Q: The target is a RICIN domain-containing protein from an unclassified Actinoplanes: MIALTGVFTFGTSPASAAAPKPVQVDLAFYQFVHGQTGKCLEGSVSVGIRLGTCATDNSYQLYLFEPAGWSTLASPHEYCVEAAASVGVRPGTCTPDNRYQQWRYYPATAQLQHLQSLLCLEASASVGVRLGTCSPSNANNTYQQWYLN
The starting nanobody, numbered sequentially, is: QVQLQESGGGLVQAGDSLRLSCAASGRTNSIYRMGWFRQAPGKEREFVAGISWLVDITHYADFVKGRFTISRDNVKNTVYLQMNSLKPEDTAVYYCAASTTNYNPDSPGSYAYWGQGTQVTVSS

This is the structural model for those sequences.
């Protein structure tokens, strides 16, 4: 089910003439802009994962990511965003089929869900970046909202 | 999705230099790393050098360190392999490759897209 696109096919509503196809290039490097603070997800192996002031040419704020389905968040600085409920969110060596490094984006709520824990990526200026229980779809929890840029 | 085209191969003498180019087209914003591999007749394809698409992080096979340099020009979506002090044992078809993952840079299995190859022949 492609719930992330928000397309519903109910009943008898005729489609408009040739509904636009989704953008073909979904795998790309993105910044992840935090809903509550307006800052960007950033990190390095030496510093860890944190919020930082967004900058258009800052490669430490870019992650190769596929928005459809489960995907790594792969930094050009040779790490993946990794997490576990017991240790939080950190940079890790990218490995295939690693559930601790897999994330799914939900465009309707702007949430990023962690595969292994089923928790959501969340952040605040005072606490930084962590995992938290995913808020329900109607909660409008800006601390768990991430906008791809 | 990503198309790769090598150029710059040819016949040279031992001790000469040669520069290979690989132009990438298509969905190049999905590329994580570009790599060069080579394959001599009867041998397995082997890693030569790799470079990250967005930053200047490079990897070299032990046998070519100091003689070969990989670089890129992201305005032209092109990577280069500068090969100096060429030896007859460098004779091979050289392949450009692109990965969409941050996995082992020297494994051919880490690369989803490949060029058709360019022949380099080094005579004594």
């Amino acid at each position: 089910m492609i719930a992330l696109t928000g397309v519903f096919t109910f009943g008898t509503s005729p489609a408009s003439a040739a509904a636009p196809k989704p953008v073909q290039v979904d795998l790309a490097f993105y910044q992840f802009v935090h809903g509550q603070t307006g800052k960007c997800l950033e990190g390095s192996v030496s510093v860890g994962i944190r919020l930082g002031t967004c900058a258009t040419d800052n490669s430490y704020q870019l992650y190769l990511f596929e928005p459809a389905g489960w995907s790594t968040l792969a930094s050009p600085h040779e790490y993946c965003v990794e997490a576990a409920a017991s240790v939080g969110v950190r940079p890790g060596t990218c490995t295939p089929d690693n559930r601790y490094q897999q994330w799914r984006y939900y465009p309707a709520t702007a949430q990023l869900q962690h595969l292994q824990s089923l928790l959501c990526l969340e952040a605040s200026a005072s606490v930084g970046v962590r995992l938290g229980t995913c808020s329900p779809s109607n909660a409008n929890n800006t601390y768990q909202q991430w906008y791809l840029n | 999705q990503v198309q790769l085209q090598e150029s710059g191969g040819g016949l040279v003498q031992a001790g000469d230099s040669l520069r290979l180019s690989c132009a990438a087209s298509g969905r190049t914003n999905s590329i994580y790393r570009m790599g060069w591999f080579r394959q001599a007749p009867g041998k397995e394809r082997e890693f030569v050098a790799g470079i990250s698409w967005l930053v200047d992080i490079t990897h070299y096979a032990d046998f070519v360190k100091g003689r070969f340099t990989i670089s890129r020009d992201n305005v032209k979506n092109t990577v280069y392999l500068q090969m100096n002090s060429l030896k007859p044992e460098d004779t091979a078809v050289y392949y450009c490759a692109a990965s969409t993952t941050n996995y082992n840079p020297d494994s051919p299995g880490s690369y989803a897209y490949w060029g058709q190859g360019t022949q380099v022949t080094v005579s004594s």

A: All structures and binding changes here are computed from predicted interfaces, not measured.

Q: What does N29S+S52N do in the first trial?

A: It gives a far poorer predicted binder. Originally, N29 in CDR1 grazes target L27, A28, F29 and L64, and S52 in CDR2 grazes target P76 and E78. The variant has no reliable placement, and such light contacts do not explain why.

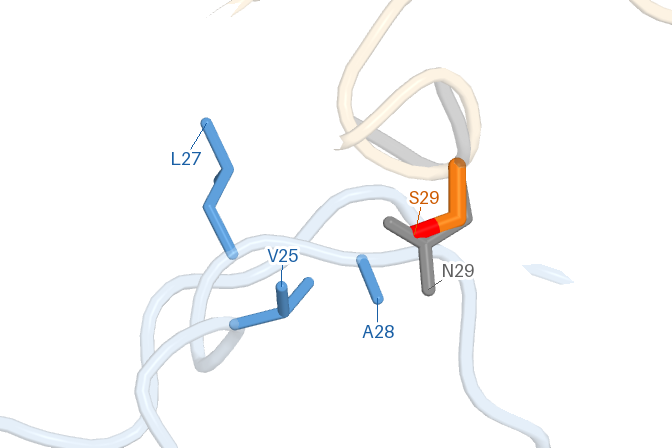
N29S, overlaid on the incumbent's pose near target V25, L27 and A28, with the old side chain gray, the new orange and the target blue. Each close-up shows one of several predicted models, with close polar atoms joined by dashes; the text follows the consensus of the predictions, so the two can differ.

Q: And Y32F+L54Y?

A: The pair is predicted to destabilize the complex greatly. Binder Y32 packs against target F29, L64, S75 and P76 and hydrogen-bonds to the S75 and E78 backbone. Phenylalanine keeps the packing but, lacking a hydroxyl, loses those bonds. In CDR2, Y54 retains leucine's contacts with target F29 and P76 and adds L62. Lost bonds or added bulk could be responsible.

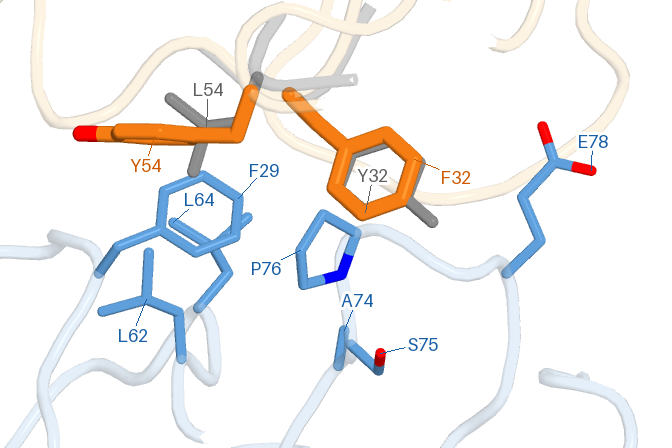
Y32F+L54Y beside target F29, L62, L64, A74, S75, P76 and E78.

Q: How does N29D+Y32Q fare?

A: Affinity is expected to fall sharply. No dependable pose emerges. Glutamine can hydrogen-bond but probably cannot replace the binder's Y32 ring, while aspartate brings charge to a position near hydrophobic target residues.

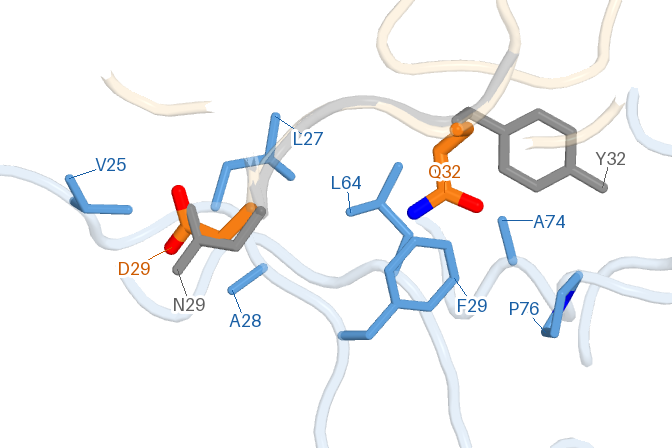
N29D+Y32Q, overlaid on the incumbent's pose near target L27, F29, L64 and P76.

Q: What about N29M+Y32L?

A: This too is a much poorer predicted binder, with no settled position on the target. Leucine has neither tyrosine's flat ring nor its hydroxyl, suggesting that hydrophobicity is not enough, though methionine may contribute to the loss.

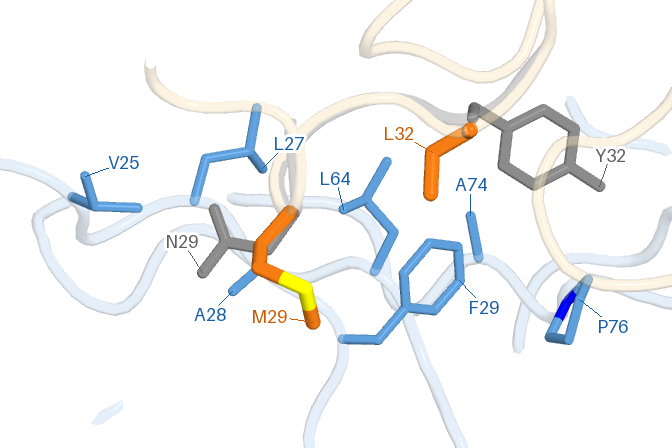
N29M+Y32L, overlaid on the incumbent's pose near target L27, F29, L64 and P76.

Q: What happens with I57S+Y103F?

A: It is expected to reduce affinity. In CDR2, serine trades isoleucine's packing against target H77 and E78 for a hydrogen bond to E78. Binder S52 also gains a bond to that glutamate, but H59 loses its own and N102 stops packing there. In CDR3, F103 keeps tyrosine's contacts with target C94, T95 and P96, so the rearrangement around E78 seems the likelier cost.

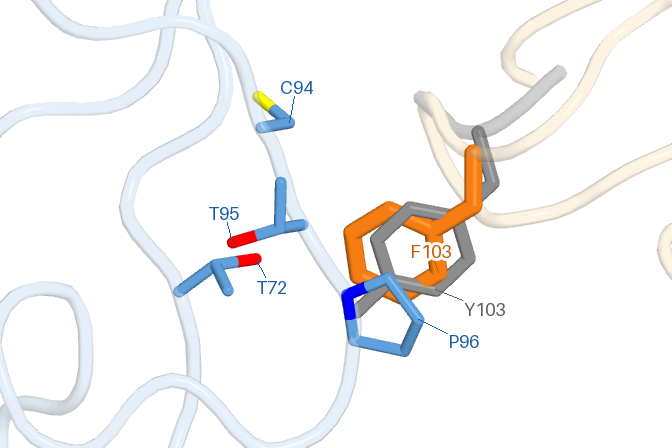
Y103F beside target T72, C94, T95 and P96.

Q: And I57T+T100M?

A: The result is a poorer predicted binder. The smaller T57 loses target H77 and only brushes E78, and binder H59 again loses its hydrogen bond. M100 in CDR3 rests against target L27, as threonine does. Isoleucine may both cover the target loop and support H59.

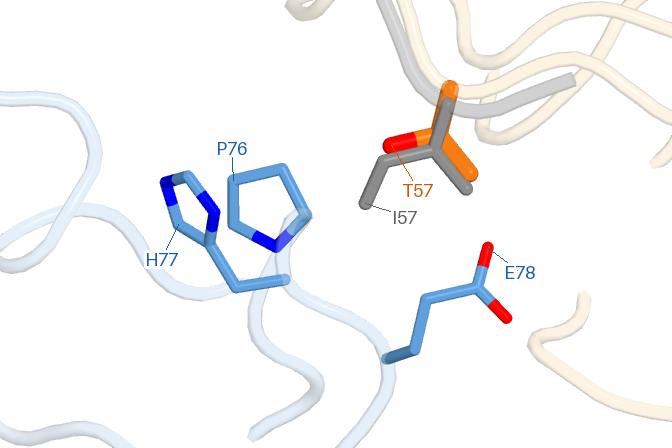
I57T beside target P76, H77 and E78.

Q: Where does Y32N+Y103R lead?

A: To a complex predicted to be far less stable, with no trustworthy pose. Two aromatic contacts go at once, one around target F29 and P76, the other along C94 to P96. Polar replacements plausibly suit these surfaces poorly.

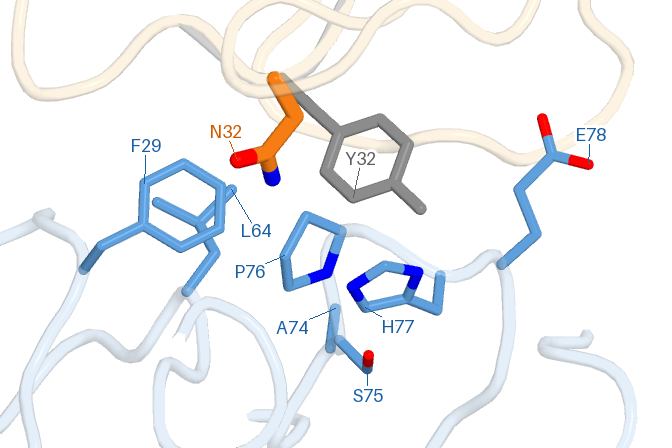
Y32N, overlaid on the incumbent's pose near target F29, L64, S75 and P76.

Q: What about I57K+N102F?

A: A large drop in affinity is expected. The variant cannot be placed with confidence. Binder N102, in CDR3, normally packs against target E78 and C94, where a ring may be too big; lysine may also disturb the packing that I57 provides.

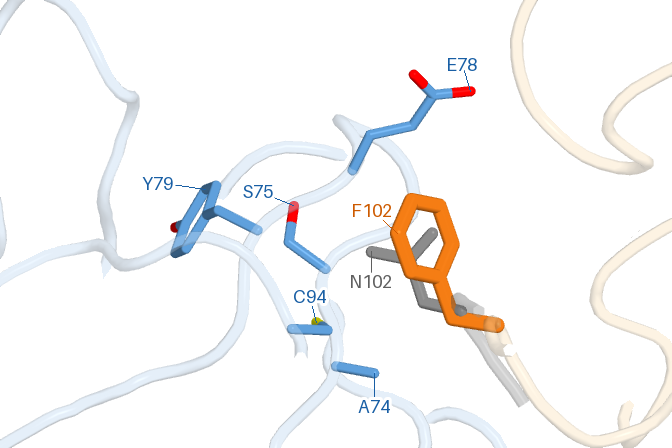
N102F beside target A74, S75, E78, Y79 and C94.

Q: How does N29S+A112D do?

A: It is predicted to destabilize the complex severely, leaving the pose uncertain. Binder A112, in CDR3, has no persistent target contact. Two trials sharing N29S now cast suspicion on serine, although aspartate could act indirectly on the loop.

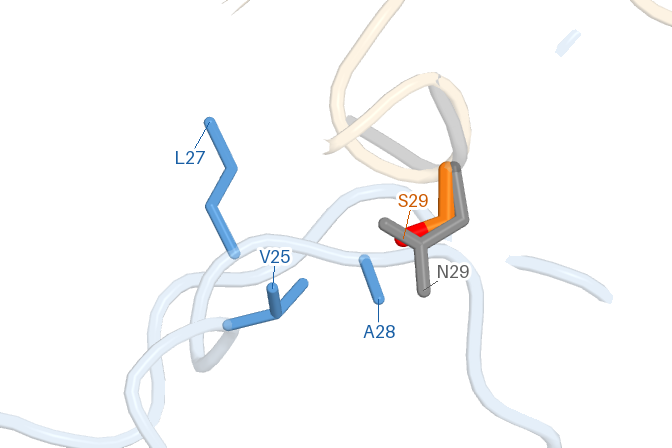
N29S, overlaid on the incumbent's pose near target V25, L27 and A28.

Q: And S30L+R33G, within CDR1?

A: That makes a far poorer predicted binder, again without a credible pose. Glycine removes the salt bridge from binder R33 to target E78, a plausible cause. Leucine also enlarges the small S30 that lies against target L27, so the effects cannot be separated.

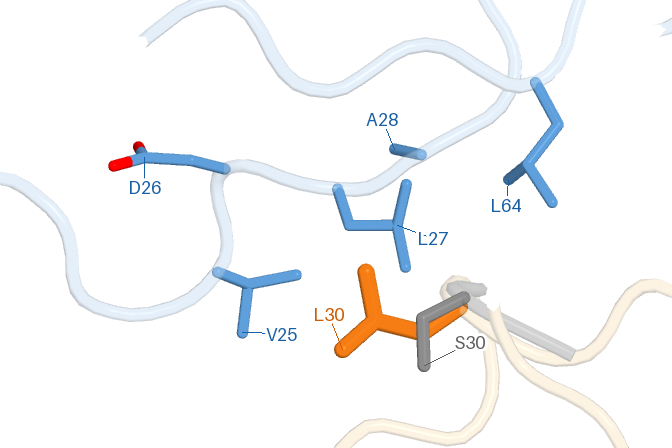
S30L, overlaid on the incumbent's pose near target D26, L27 and L64.

Q: What comes of L54M+N102Y?

A: Expected affinity is greatly reduced. No clear binding arrangement appears. A second aromatic at binder position 102 strengthens the suspicion of crowding, though flexible methionine may also fit target F29 and P76 less well than leucine.

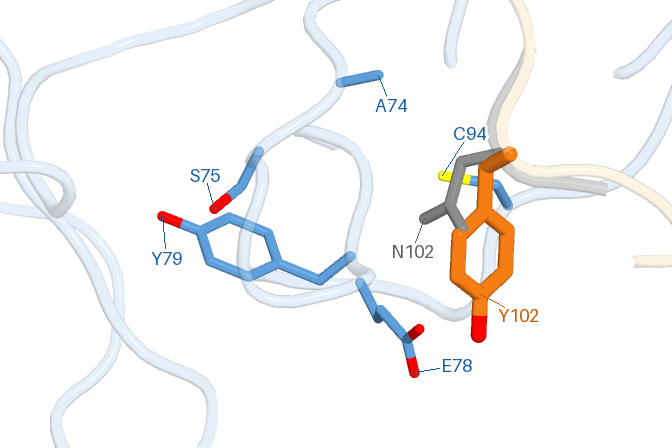
N102Y beside target A74, S75, E78, Y79 and C94.

Q: What about S52V+N102V?

A: This is a better predicted binder and becomes the incumbent. V52 packs against target P76 and E78, which serine only grazes. V102 keeps target C94 and exchanges E78 for A74, a nonpolar neighbor suited to valine. Binder N29 gains a backbone-to-backbone hydrogen bond with target F29, and binder Y103 bonds to the T95 backbone. The whole interface may be seating more closely, but neither valine can be credited alone.

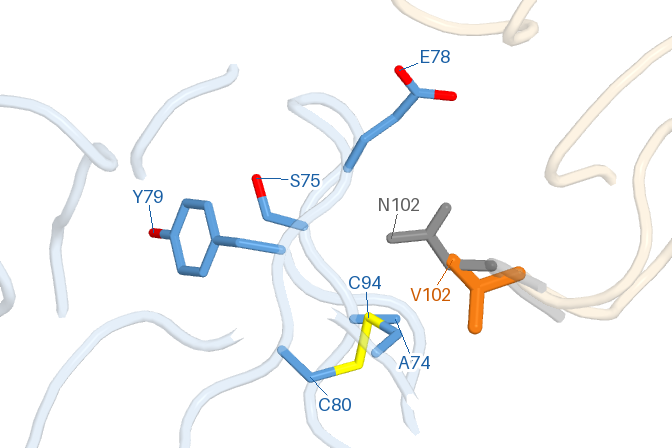
N102V beside target A74, S75, E78, C80 and C94.

Q: With both valines carried forward, what does I57R+T100Y do?

A: It is predicted to destabilize the complex strongly. R57 touches target E78 without forming a salt bridge and loses H77. Y100 meets only target L27, like threonine, so its bulk brings no new partner. These modest changes do not fully explain so large a loss.

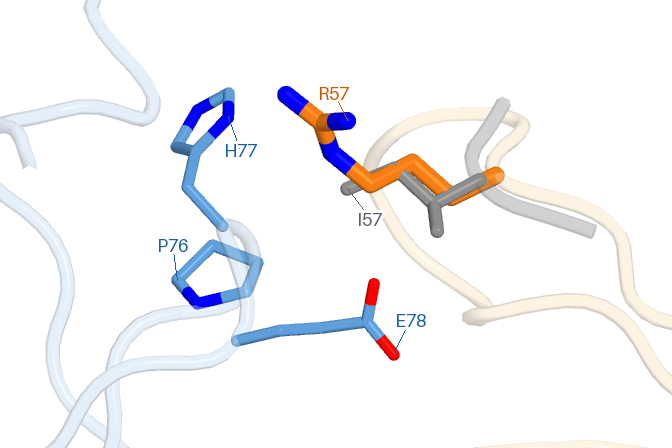
I57R beside target P76, H77 and E78.

Q: And L54F+I57K?

A: The variant is a much poorer predicted binder. K57 forms a salt bridge with target E78 but gives up H77, while F54 adds target L62 to F29 and P76. Binder R33 already pairs with E78, so a second positive charge may add little, and a ring at binder position 54 may fit awkwardly.

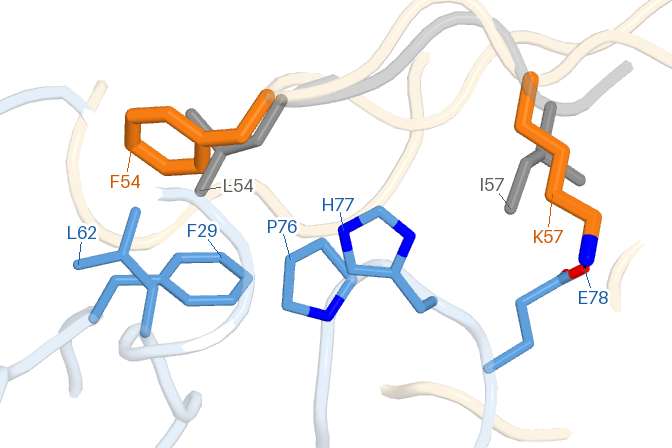
L54F+I57K beside target F29, L62, P76, H77 and E78.

Q: How does R27P+N29S turn out?

A: It is expected to reduce affinity. In the incumbent's CDR1, R27 packs against target D26 and hydrogen-bonds to the L27 backbone; proline does neither. S29 loses the backbone bond to target F29, only skimming it and A28, and binder T100 loses target L27. This edge of the interface appears to loosen.

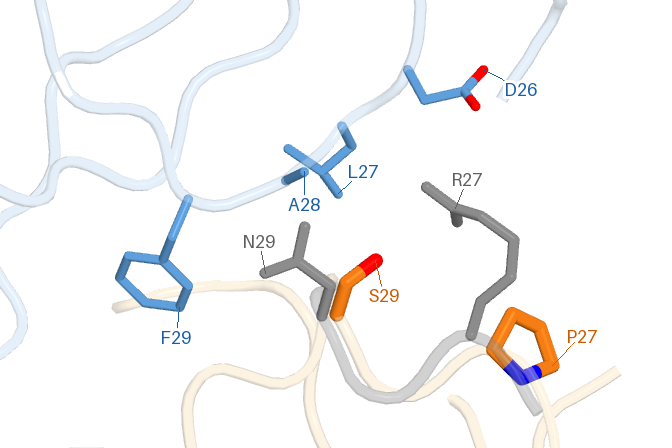
R27P+N29S beside target D26, L27, A28 and F29.

Q: What about M34V+V52N?

A: The pair is predicted to stabilize the complex and becomes the incumbent. N52 still packs against target E78 and now hydrogen-bonds to it and to the P76 backbone, which valine's side chain cannot do. Binder position 34, in CDR1, makes no lasting target contact either way, so the amide is the likelier source, though an indirect effect remains possible. Asparagine here also features in the first trial, whose loss may therefore reflect N29S or the different background.

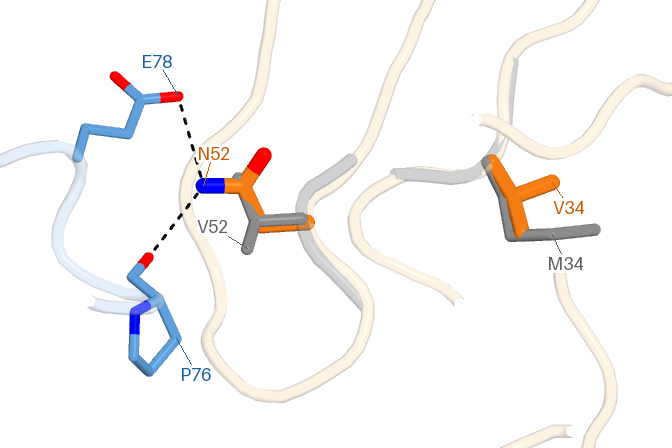
M34V+V52N, with target P76 and E78 drawn.

Q: Which design is best overall?

A: This last one, a far better predicted binder than the start, with a confidently modelled interface. It carries M34V+S52N+N102V: QVQLQESGGGLVQAGDSLRLSCAASGRTNSIYRVGWFRQAPGKEREFVAGINWLVDITHYADFVKGRFTISRDNVKNTVYLQMNSLKPEDTAVYYCAASTTVYNPDSPGSYAYWGQGTQVTVSS

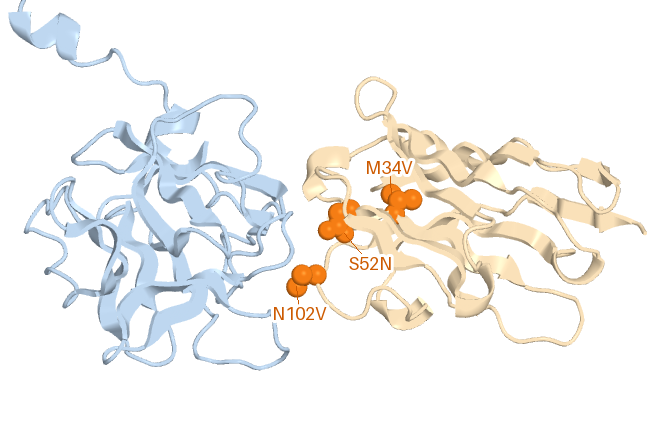
The final complex, with the target pale blue, the binder pale orange and side chains differing from the start as orange spheres.

Q: What does this target want from a binder?

A: The predictions favor a polar network around target E78: a salt bridge from binder R33 and hydrogen bonds from N52 and H59. Around it, they favor aliphatic binder residues L54, V55 and I57 over target F29 and P76 to E78, and a compact V102 against target A74 and C94.

Binder Y32 and Y103 combine ring packing with hydrogen bonds to the target backbone, at S75 and T95 respectively. Binder R27, N29 and T100 hold the edge along target D26 to F29.

They disfavor replacing binder N29 or Y32, putting rings at binder positions 54 or 102, and making I57 smaller or positively charged. Every substitution is tested in a pair, so these preferences remain inferences.